# Designing a minibinder against an MmcQ/YjbR family protein

The target is an MmcQ/YjbR family DNA-binding protein from Actinomycetota.

Target sequence: MRARELRALCLEFNAAVEEFPFGPETSVFKVLGKMFALSALDGTPLTVNLKCDPDDAIRLREEHPAIAPGYHMNKRHWNTVTVGELPDRMVRELVEDSYDLVVAGLPRAERLRLDRG

Starting binder sequence: SEEERRRLQARQKELYKQIVAVAEAKYGGAEAPEVKAIVAWMDEIEPNLNLETAVFQFEKMLAKLRQ

Computed backbone of the complex, before any changes:
Amino acid sequence: MRARELRALCLEFNAAVEEFPFGPETSVFKVLGKMFALSALDGTPLTVNLKCDPDDAIRLREEHPAIAPGYHMNKRHWNTVTVGELPDRMVRELVEDSYDLVVAGLPRAERLRLDRG
Amino acid sequence: SEEERRRLQARQKELYKQIVAVAEAKYGGAEAPEVKAIVAWMDEIEPNLNLETAVFQFEKMLAKLRQ
Repeated sequence: MRARELRALCLEFNAAVEEFPFGPETSVFKVLGKMFALSALDGTPLTVNLKCDPDDAIRLREEHPAIAPGYHMNKRHWNTVTVGELPDRMVRELVEDSYDLVVAGLPRAERLRLDRG
Repeated sequence: SEEERRRLQARQKELYKQIVAVAEAKYGGAEAPEVKAIVAWMDEIEPNLNLETAVFQFEKMLAKLRQ
């Protein structure tokens, strides 16, 4: 998966937007003000920081060399994924899981707004 | 180390207070949209970034506000 494809994937989710709260070099993908993915899309290797259930995060890091504790992130809740070292279907699943976790943490009124679409 | 972690936590809390105070003075109070945006930005950083990176971002913001 290339940088353009990763960016397009992150933007496919409902109400997803791209922002640059830390400067132009780092894309932050948010849903209703909450981060679910971060990437320096011009970086080599291509990586993305994704939110993850803490127990799943430990298991995934043990199983996959491409998955490491979140760089610059709260490592309990964030992984850094080296995108080119995993199957594209797995990267898509990890991004979706991050989005779903963030949505699940939204206030109920905000979650209902997303369901109305 | 544990001592470094406590130092960074204390520094983050102090920076948060300083940023709020400076932003409120600059933009005319807590209800100014610029102040609300800065507070929302800090509130999103705290649970998601590690302590060292969060402190760095807060120091950068404070310096920007004081220009």

Every structure and binding effect described here is computed, and none has been measured.

## The binder's loop and flanking helices

The first design changes the starting binder, our initial parent sequence, with N50->M, T53->N and K60->Y. N50 in the loop and T53 in helix 3 both hydrogen-bond to target H72, while K60 only grazes target F22. The design scores far below the parent sequence and has no reliable pose. Disturbing the hold on H72 is one possible cause.

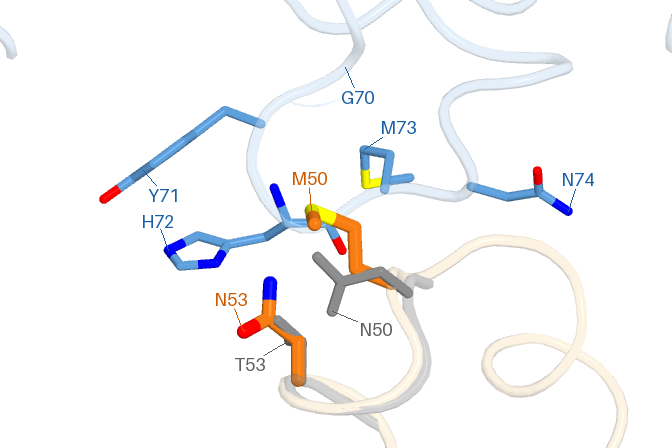
N50->M and T53->N are laid onto the parent pose near target H72, with old side chains gray, new ones orange and target residues blue. In every panel, a dashed line is a polar contact in that particular model; a bond that most other predictions lack is treated as absent in the text.

E44->Y replaces a helix 2 glutamate that lies against target K34 and M35, forming a salt bridge to the lysine and a hydrogen bond to the methionine's backbone. This is predicted to diminish binding greatly, and no dependable complex emerges. A bulky, neutral ring probably cannot stand in for the carboxylate.

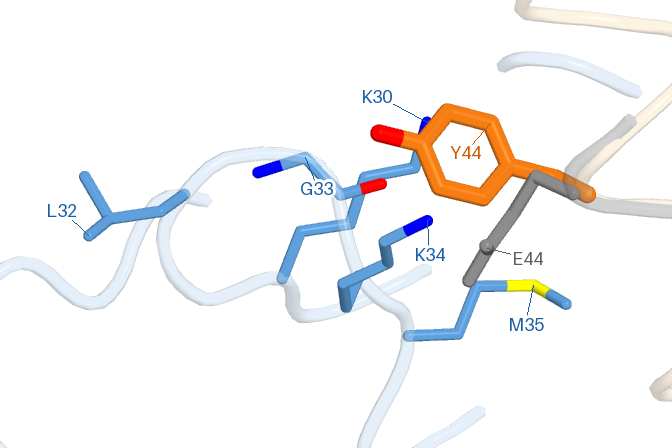
E44->Y is laid onto the parent pose beside target K34 and M35.

Next, E44->D shortens that same side chain, alongside L49->I and K60->M. The loop's L49 rests on target F22 and M73, and K60 is peripheral. The design comes out far behind in the prediction. Its placement is uncertain, so no contacts explain why.

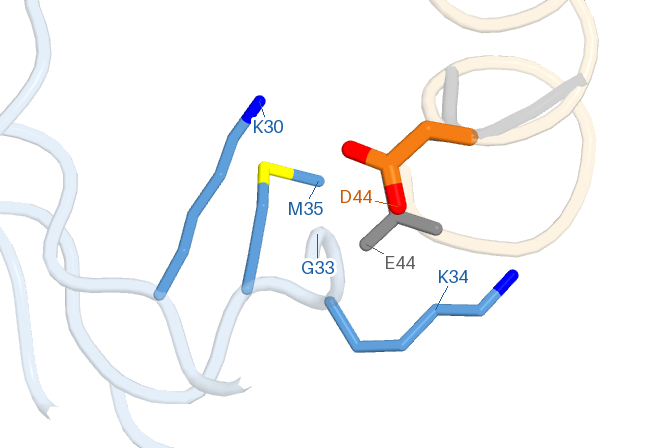
E44->D is laid onto the parent pose near target K30, K34 and M35.

W41->L, N48->D and N50->D come together. In helix 2, W41 hydrogen-bonds to the backbone of target P21, and N48 touches target M35 and hydrogen-bonds to target N74 and W78. N50 holds target H72. The design is predicted to bind worse. Both aspartates keep the old contacts, and D50 adds a salt bridge to target K75, while L41 merely rests on P21. The cost may lie in the lost hydrogen bond or in placing a charge at 48 beside nonpolar groups.

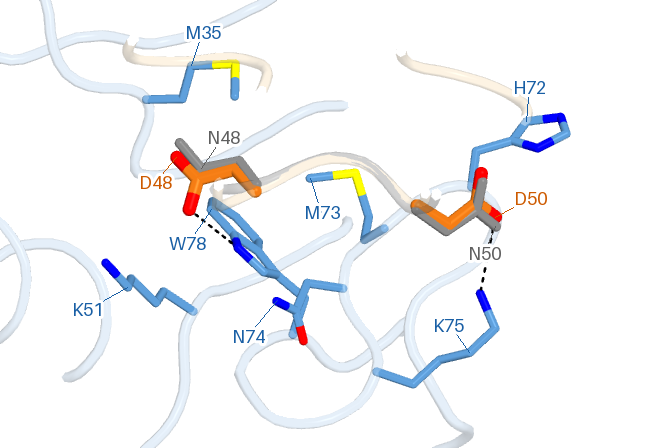
N48->D and N50->D are shown with target M35, H72, N74, K75 and W78.

## Near the target's lysines and F22

N50->D, beside target H72, now accompanies E3->A and P47->E. E3 in helix 1 has no lasting target contact, and P47 in helix 2 makes a backbone hydrogen bond to target N74. This design scores above the parent sequence and replaces it, carrying all three changes forward. E47 pairs with target K34 and K51, and D50 with target K75, while A3 stays off the interface. Charge complementarity may help, though no change is isolated.

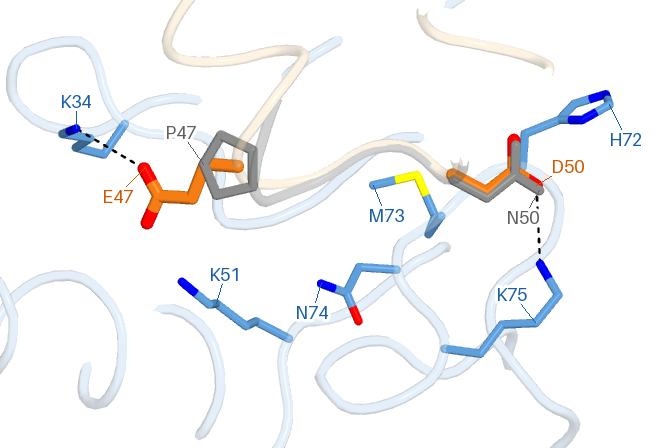
N50->D and P47->E are shown with target K34, K51 and K75.

L49->E, D50->S and Q57->M alter the leucine on target F22 and M73, the aspartate paired with target K75, and a helix 3 glutamine on F22. Predicted binding is far worse, with no trustworthy pose. Putting a charge against a hydrophobic patch while removing a salt bridge is a plausible cause.

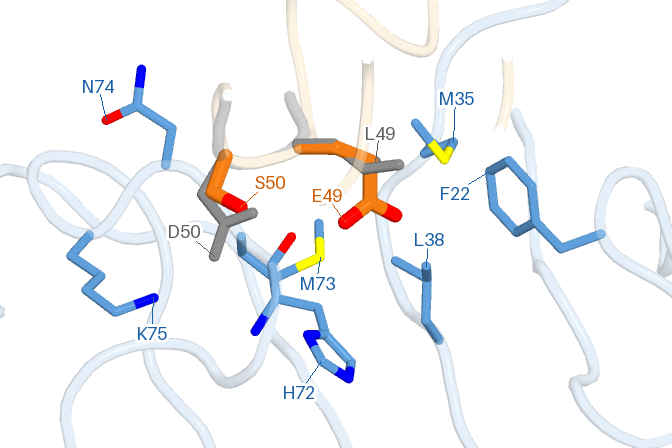
L49->E and D50->S are laid onto the parent pose near target F22, M73 and K75.

The next design combines E47->A, L49->S and Q57->Y. E47 bridges to target K34 and K51, and the other two residues lean on target F22. It falls far behind in the prediction, and the binder shifts. A47 and S49 make little contact, Y57 reaches target H72 as well as F22, and D50 loses H72. W41 moves toward target E19 and V28. Serine is probably too small and polar to anchor the loop.

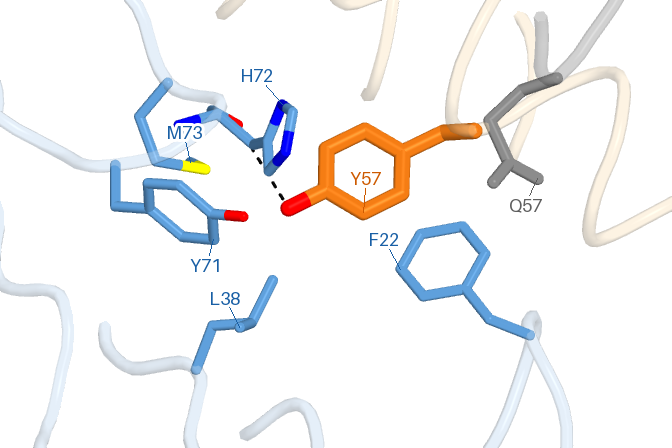
Q57->Y is shown with target F22 and H72.

E44->I changes only the glutamate that holds target K34 and M35. The result scores far below the parent sequence. I44 touches target K30 instead, while E47 loses its salt bridge to target K51 and N48 its hydrogen bond to target W78. The glutamate's polar contacts seem to position this whole stretch of helix.

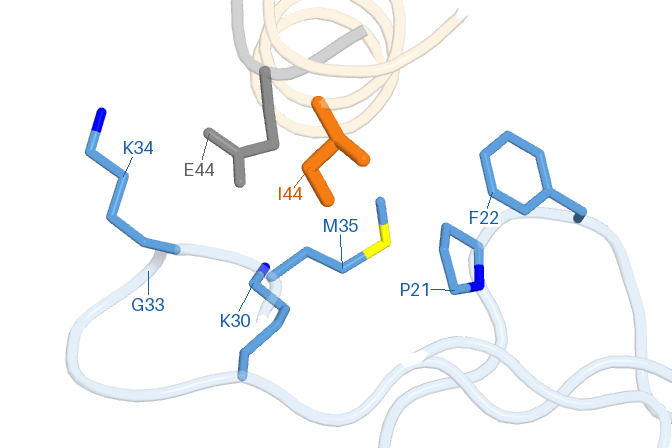
E44->I is shown with target K30, K34 and M35.

N48->Q, L49->I and T53->S are conservative changes to residues on target W78, F22 and H72, respectively. Together they are predicted to diminish binding. The local contacts survive, and I49 adds target M35, but W41 loses its hydrogen bond to target P21 and E47 loses its salt bridges. Small differences in shape may unsettle contacts farther away.

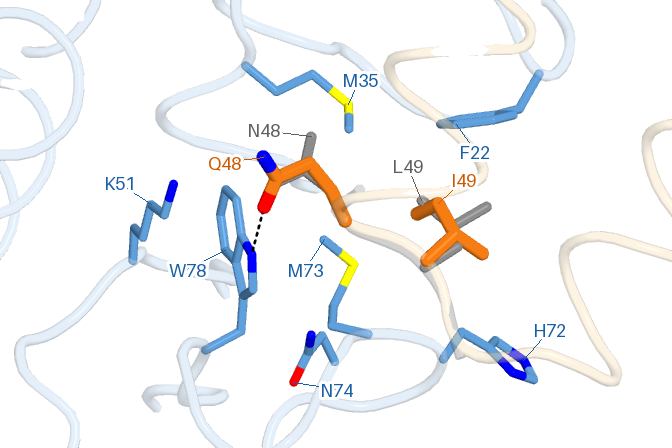
N48->Q and L49->I are shown with target F22, M35, M73 and W78.

Q57->E puts a charge on the helix 3 residue lying against target F22. It is predicted to boost binding and joins the parent sequence. E57 still touches F22. Elsewhere, W41 trades its hydrogen bond to target P21 for packing against target F22, K30 and M35, and E47 releases target K34. E57 forms no salt bridge, so the benefit may be indirect, perhaps through the binder's seating.

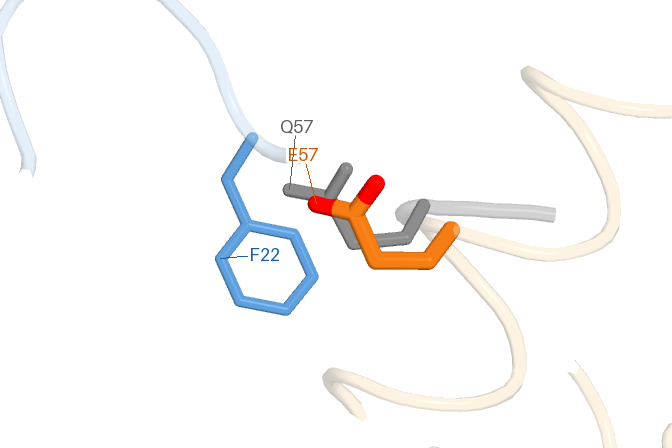
Q57->E is shown beside target F22.

## From target K34 across to H72

E44->R, E47->D and D50->A change the partners of target K34, K51 and K75, respectively. The design is predicted to bind far worse and finds no convincing pose. Arginine at 44 would likely repel K34, and alanine cannot pair with K75.

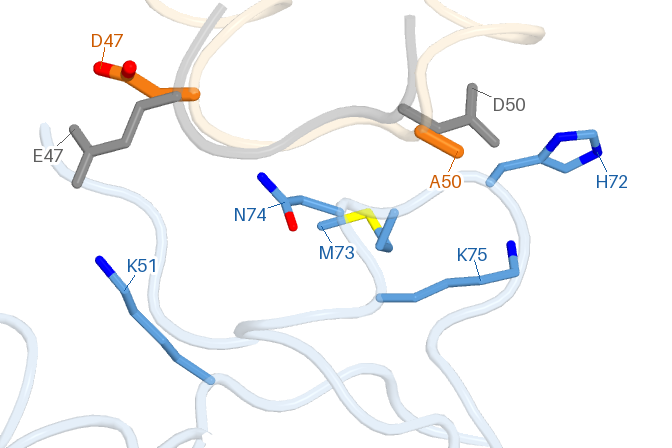
D50->A and E47->D are shown near target K51, H72 and K75.

E44->N, E47->D and N48->Q all fall in helix 2. The glutamates pair with target K34 and K51, and N48 hydrogen-bonds to target K51, N74 and W78. This combination scores far below the parent sequence, again without a reliable complex. Altering the charge at 44 and the reach of all three may break up the polar network.

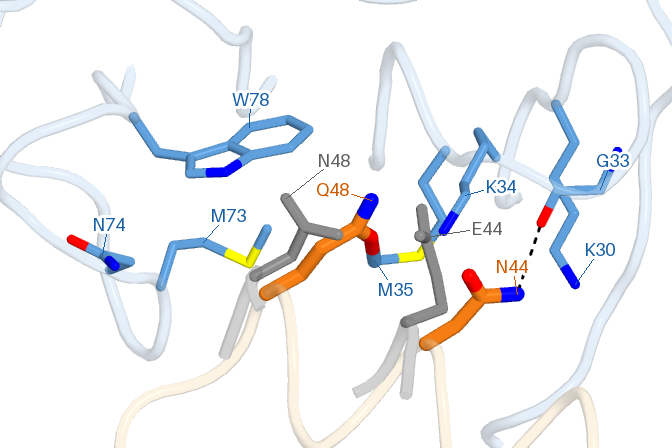
N48->Q and E44->N are shown near target K34, M35, N74 and W78.

L49->Y and D50->M enlarge the loop residues that meet target F22 and M73, and target H72 and K75, respectively. The design comes out far behind in the prediction, with its position unresolved. Tyrosine may crowd the leucine's site, and methionine cannot form a salt bridge.

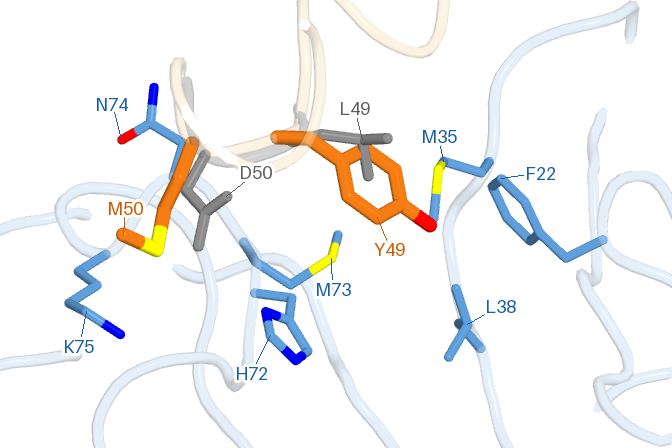
L49->Y and D50->M are laid onto the parent pose near target F22, M73 and K75.

E47->P, D50->N and E57->Q restore the starting residues at sites facing target K51, K75 and F22, leaving only A3 changed. Predicted binding drops sharply. The backbone hydrogen bonds remain, but the salt bridges to K51 and K75 go, as does W41's packing on target F22, K30 and M35. This suggests that the earlier gains came from the interface changes rather than from A3.

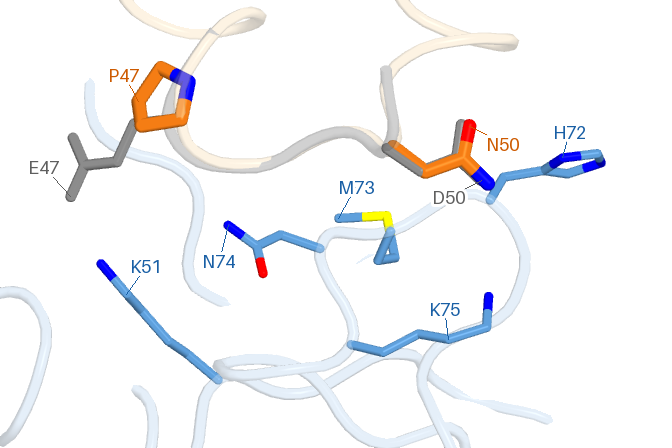
D50->N and E47->P are shown with target K51, H72, N74 and K75.

In helix 3, T53->K and E57->F replace a hydrogen-bond partner of target H72 and a neighbor of target F22. The pair scores far below the parent sequence. Both new residues touch those partners and E47 regains target K34, but the hydrogen bond from 53 disappears and W41 loses most of its packing. Larger side chains here may seat the binder less well.

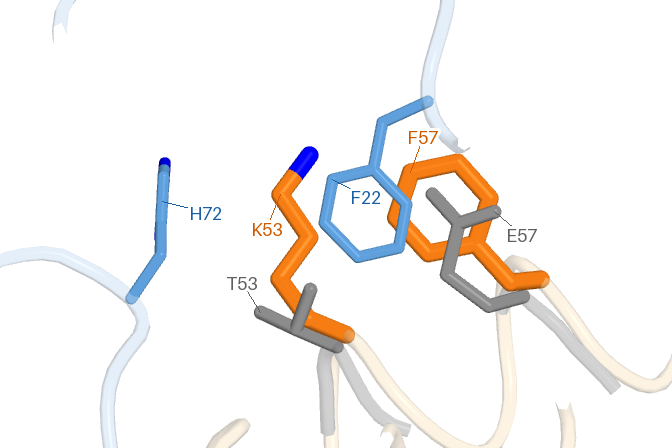
T53->K and E57->F are shown with target F22 and H72.

## Along helix 2 and into the loop

E47->K reverses the charge paired with target K51, while E57->Q neutralizes the residue on target F22. The design comes out about level in the prediction, so the parent sequence stays. K47 keeps the backbone hydrogen bond to target N74 but sits near the like charge of K51, and E44 loses its salt bridge to target K34. The K51 salt bridge appears dispensable. Since E57 helped on its own, K47 might even offset its removal.

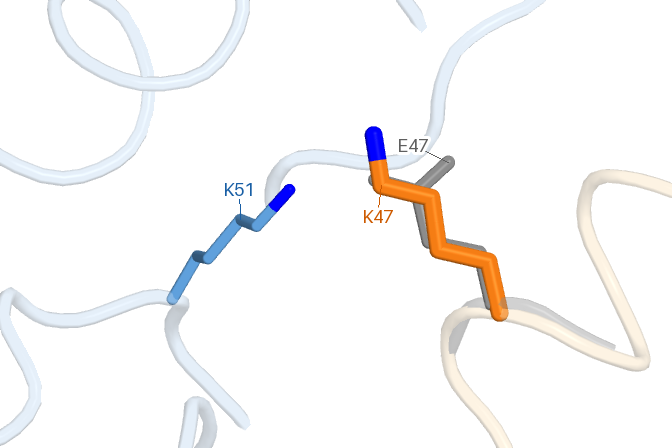
E47->K is shown beside target K51.

E47->D, L49->I and D50->N make modest changes opposite target K51, F22 and K75, respectively. They are predicted to diminish binding substantially. I49 keeps its hydrophobic contacts, but D47 hardly reaches the target and N50 has no salt bridge. W41 swaps most of its packing for the earlier hydrogen bond to target P21. Losing the K75 pairing is a likely contributor.

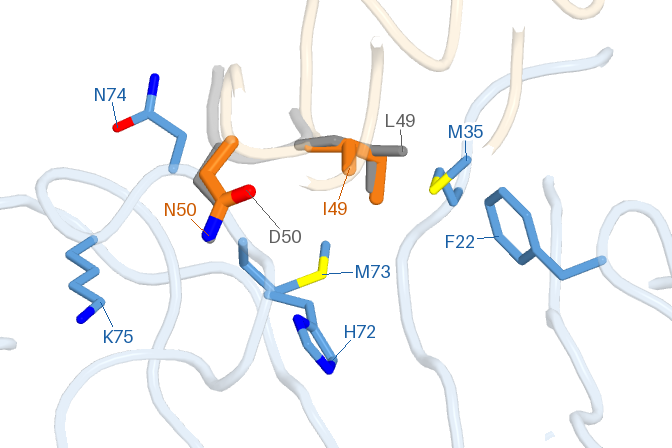
L49->I and D50->N are shown with target F22, H72, M73 and K75.

W41->L and E47->K remove a ring lying against target P21, F22, K30 and M35 and the acid paired with target K51. The design comes out ahead in the prediction, and both changes enter the parent sequence. L41 touches only P21, K47 sits close to the positive K51, and N48 loses contact with M35. These contacts do not explain the gain, and neither change can be credited alone.

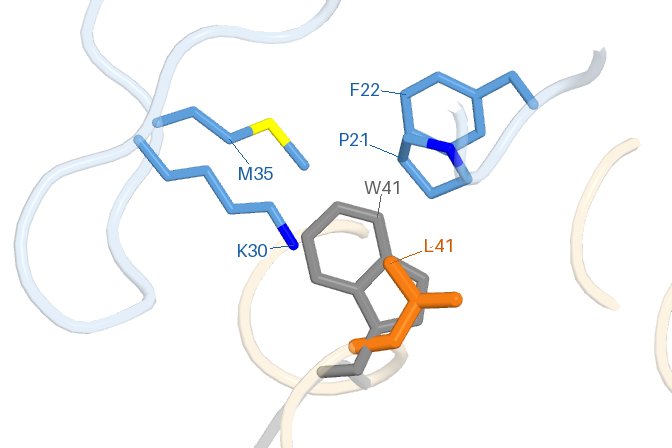
W41->L is shown with target P21, F22, K30 and M35.

E44->D, this time alone, shortens the acid on target K34 and M35. It scores about the same as the parent sequence and is not kept. D44 loses the salt bridge but retains the packing and the hydrogen bond to M35's backbone, while N48 and L49 gain contact with M35. That hydrogen bond may matter more than the salt bridge. The earlier setback with D44 probably reflects its companion changes or a different parent sequence.

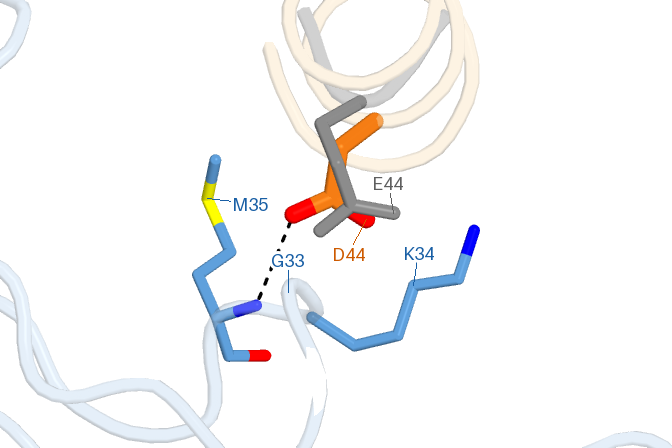
E44->D is shown with target G33, K34 and M35.

## The resulting interface

The best design carries E3->A, W41->L, P47->K, N50->D and Q57->E. It is predicted to bind far better than the starting binder, with a confidently modelled interface.

Final binder sequence: SEAERRRLQARQKELYKQIVAVAEAKYGGAEAPEVKAIVALMDEIEKNLDLETAVFEFEKMLAKLRQ

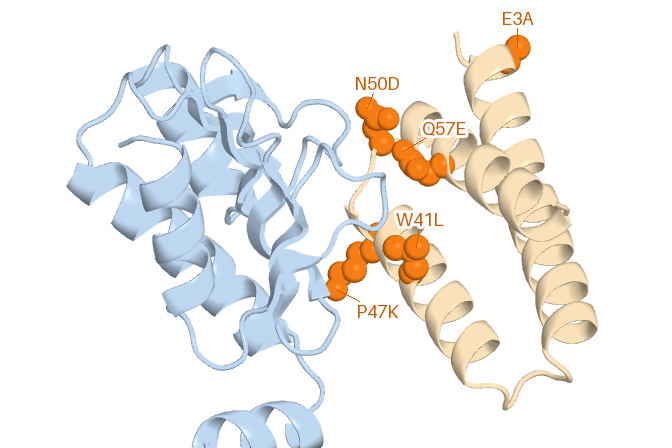
The final complex shows the target in pale blue, the binder in pale orange and the side chains that differ from the start as orange spheres.

The predictions favor an acid at binder position 44, either glutamate or aspartate, that hydrogen-bonds to the backbone of target M35. Tyrosine and isoleucine there each score far lower. They also favor N48 against target N74 and W78, hydrophobic I45 and L49 on target F22, D50 between target H72 and K75, and T53 hydrogen-bonded to H72. Every design that replaces N48, L49, D50 or T53 scores lower, although always with other changes present.

At 57, glutamate is preferred to glutamine beside target F22. Positions 41 and 47 are more permissive, and the modelled complex does best with leucine and lysine together, despite less packing and a nearby like charge. The changes to avoid, on these predictions, are removing the acid at 44 or 50 and putting polar or bulky residues at 49.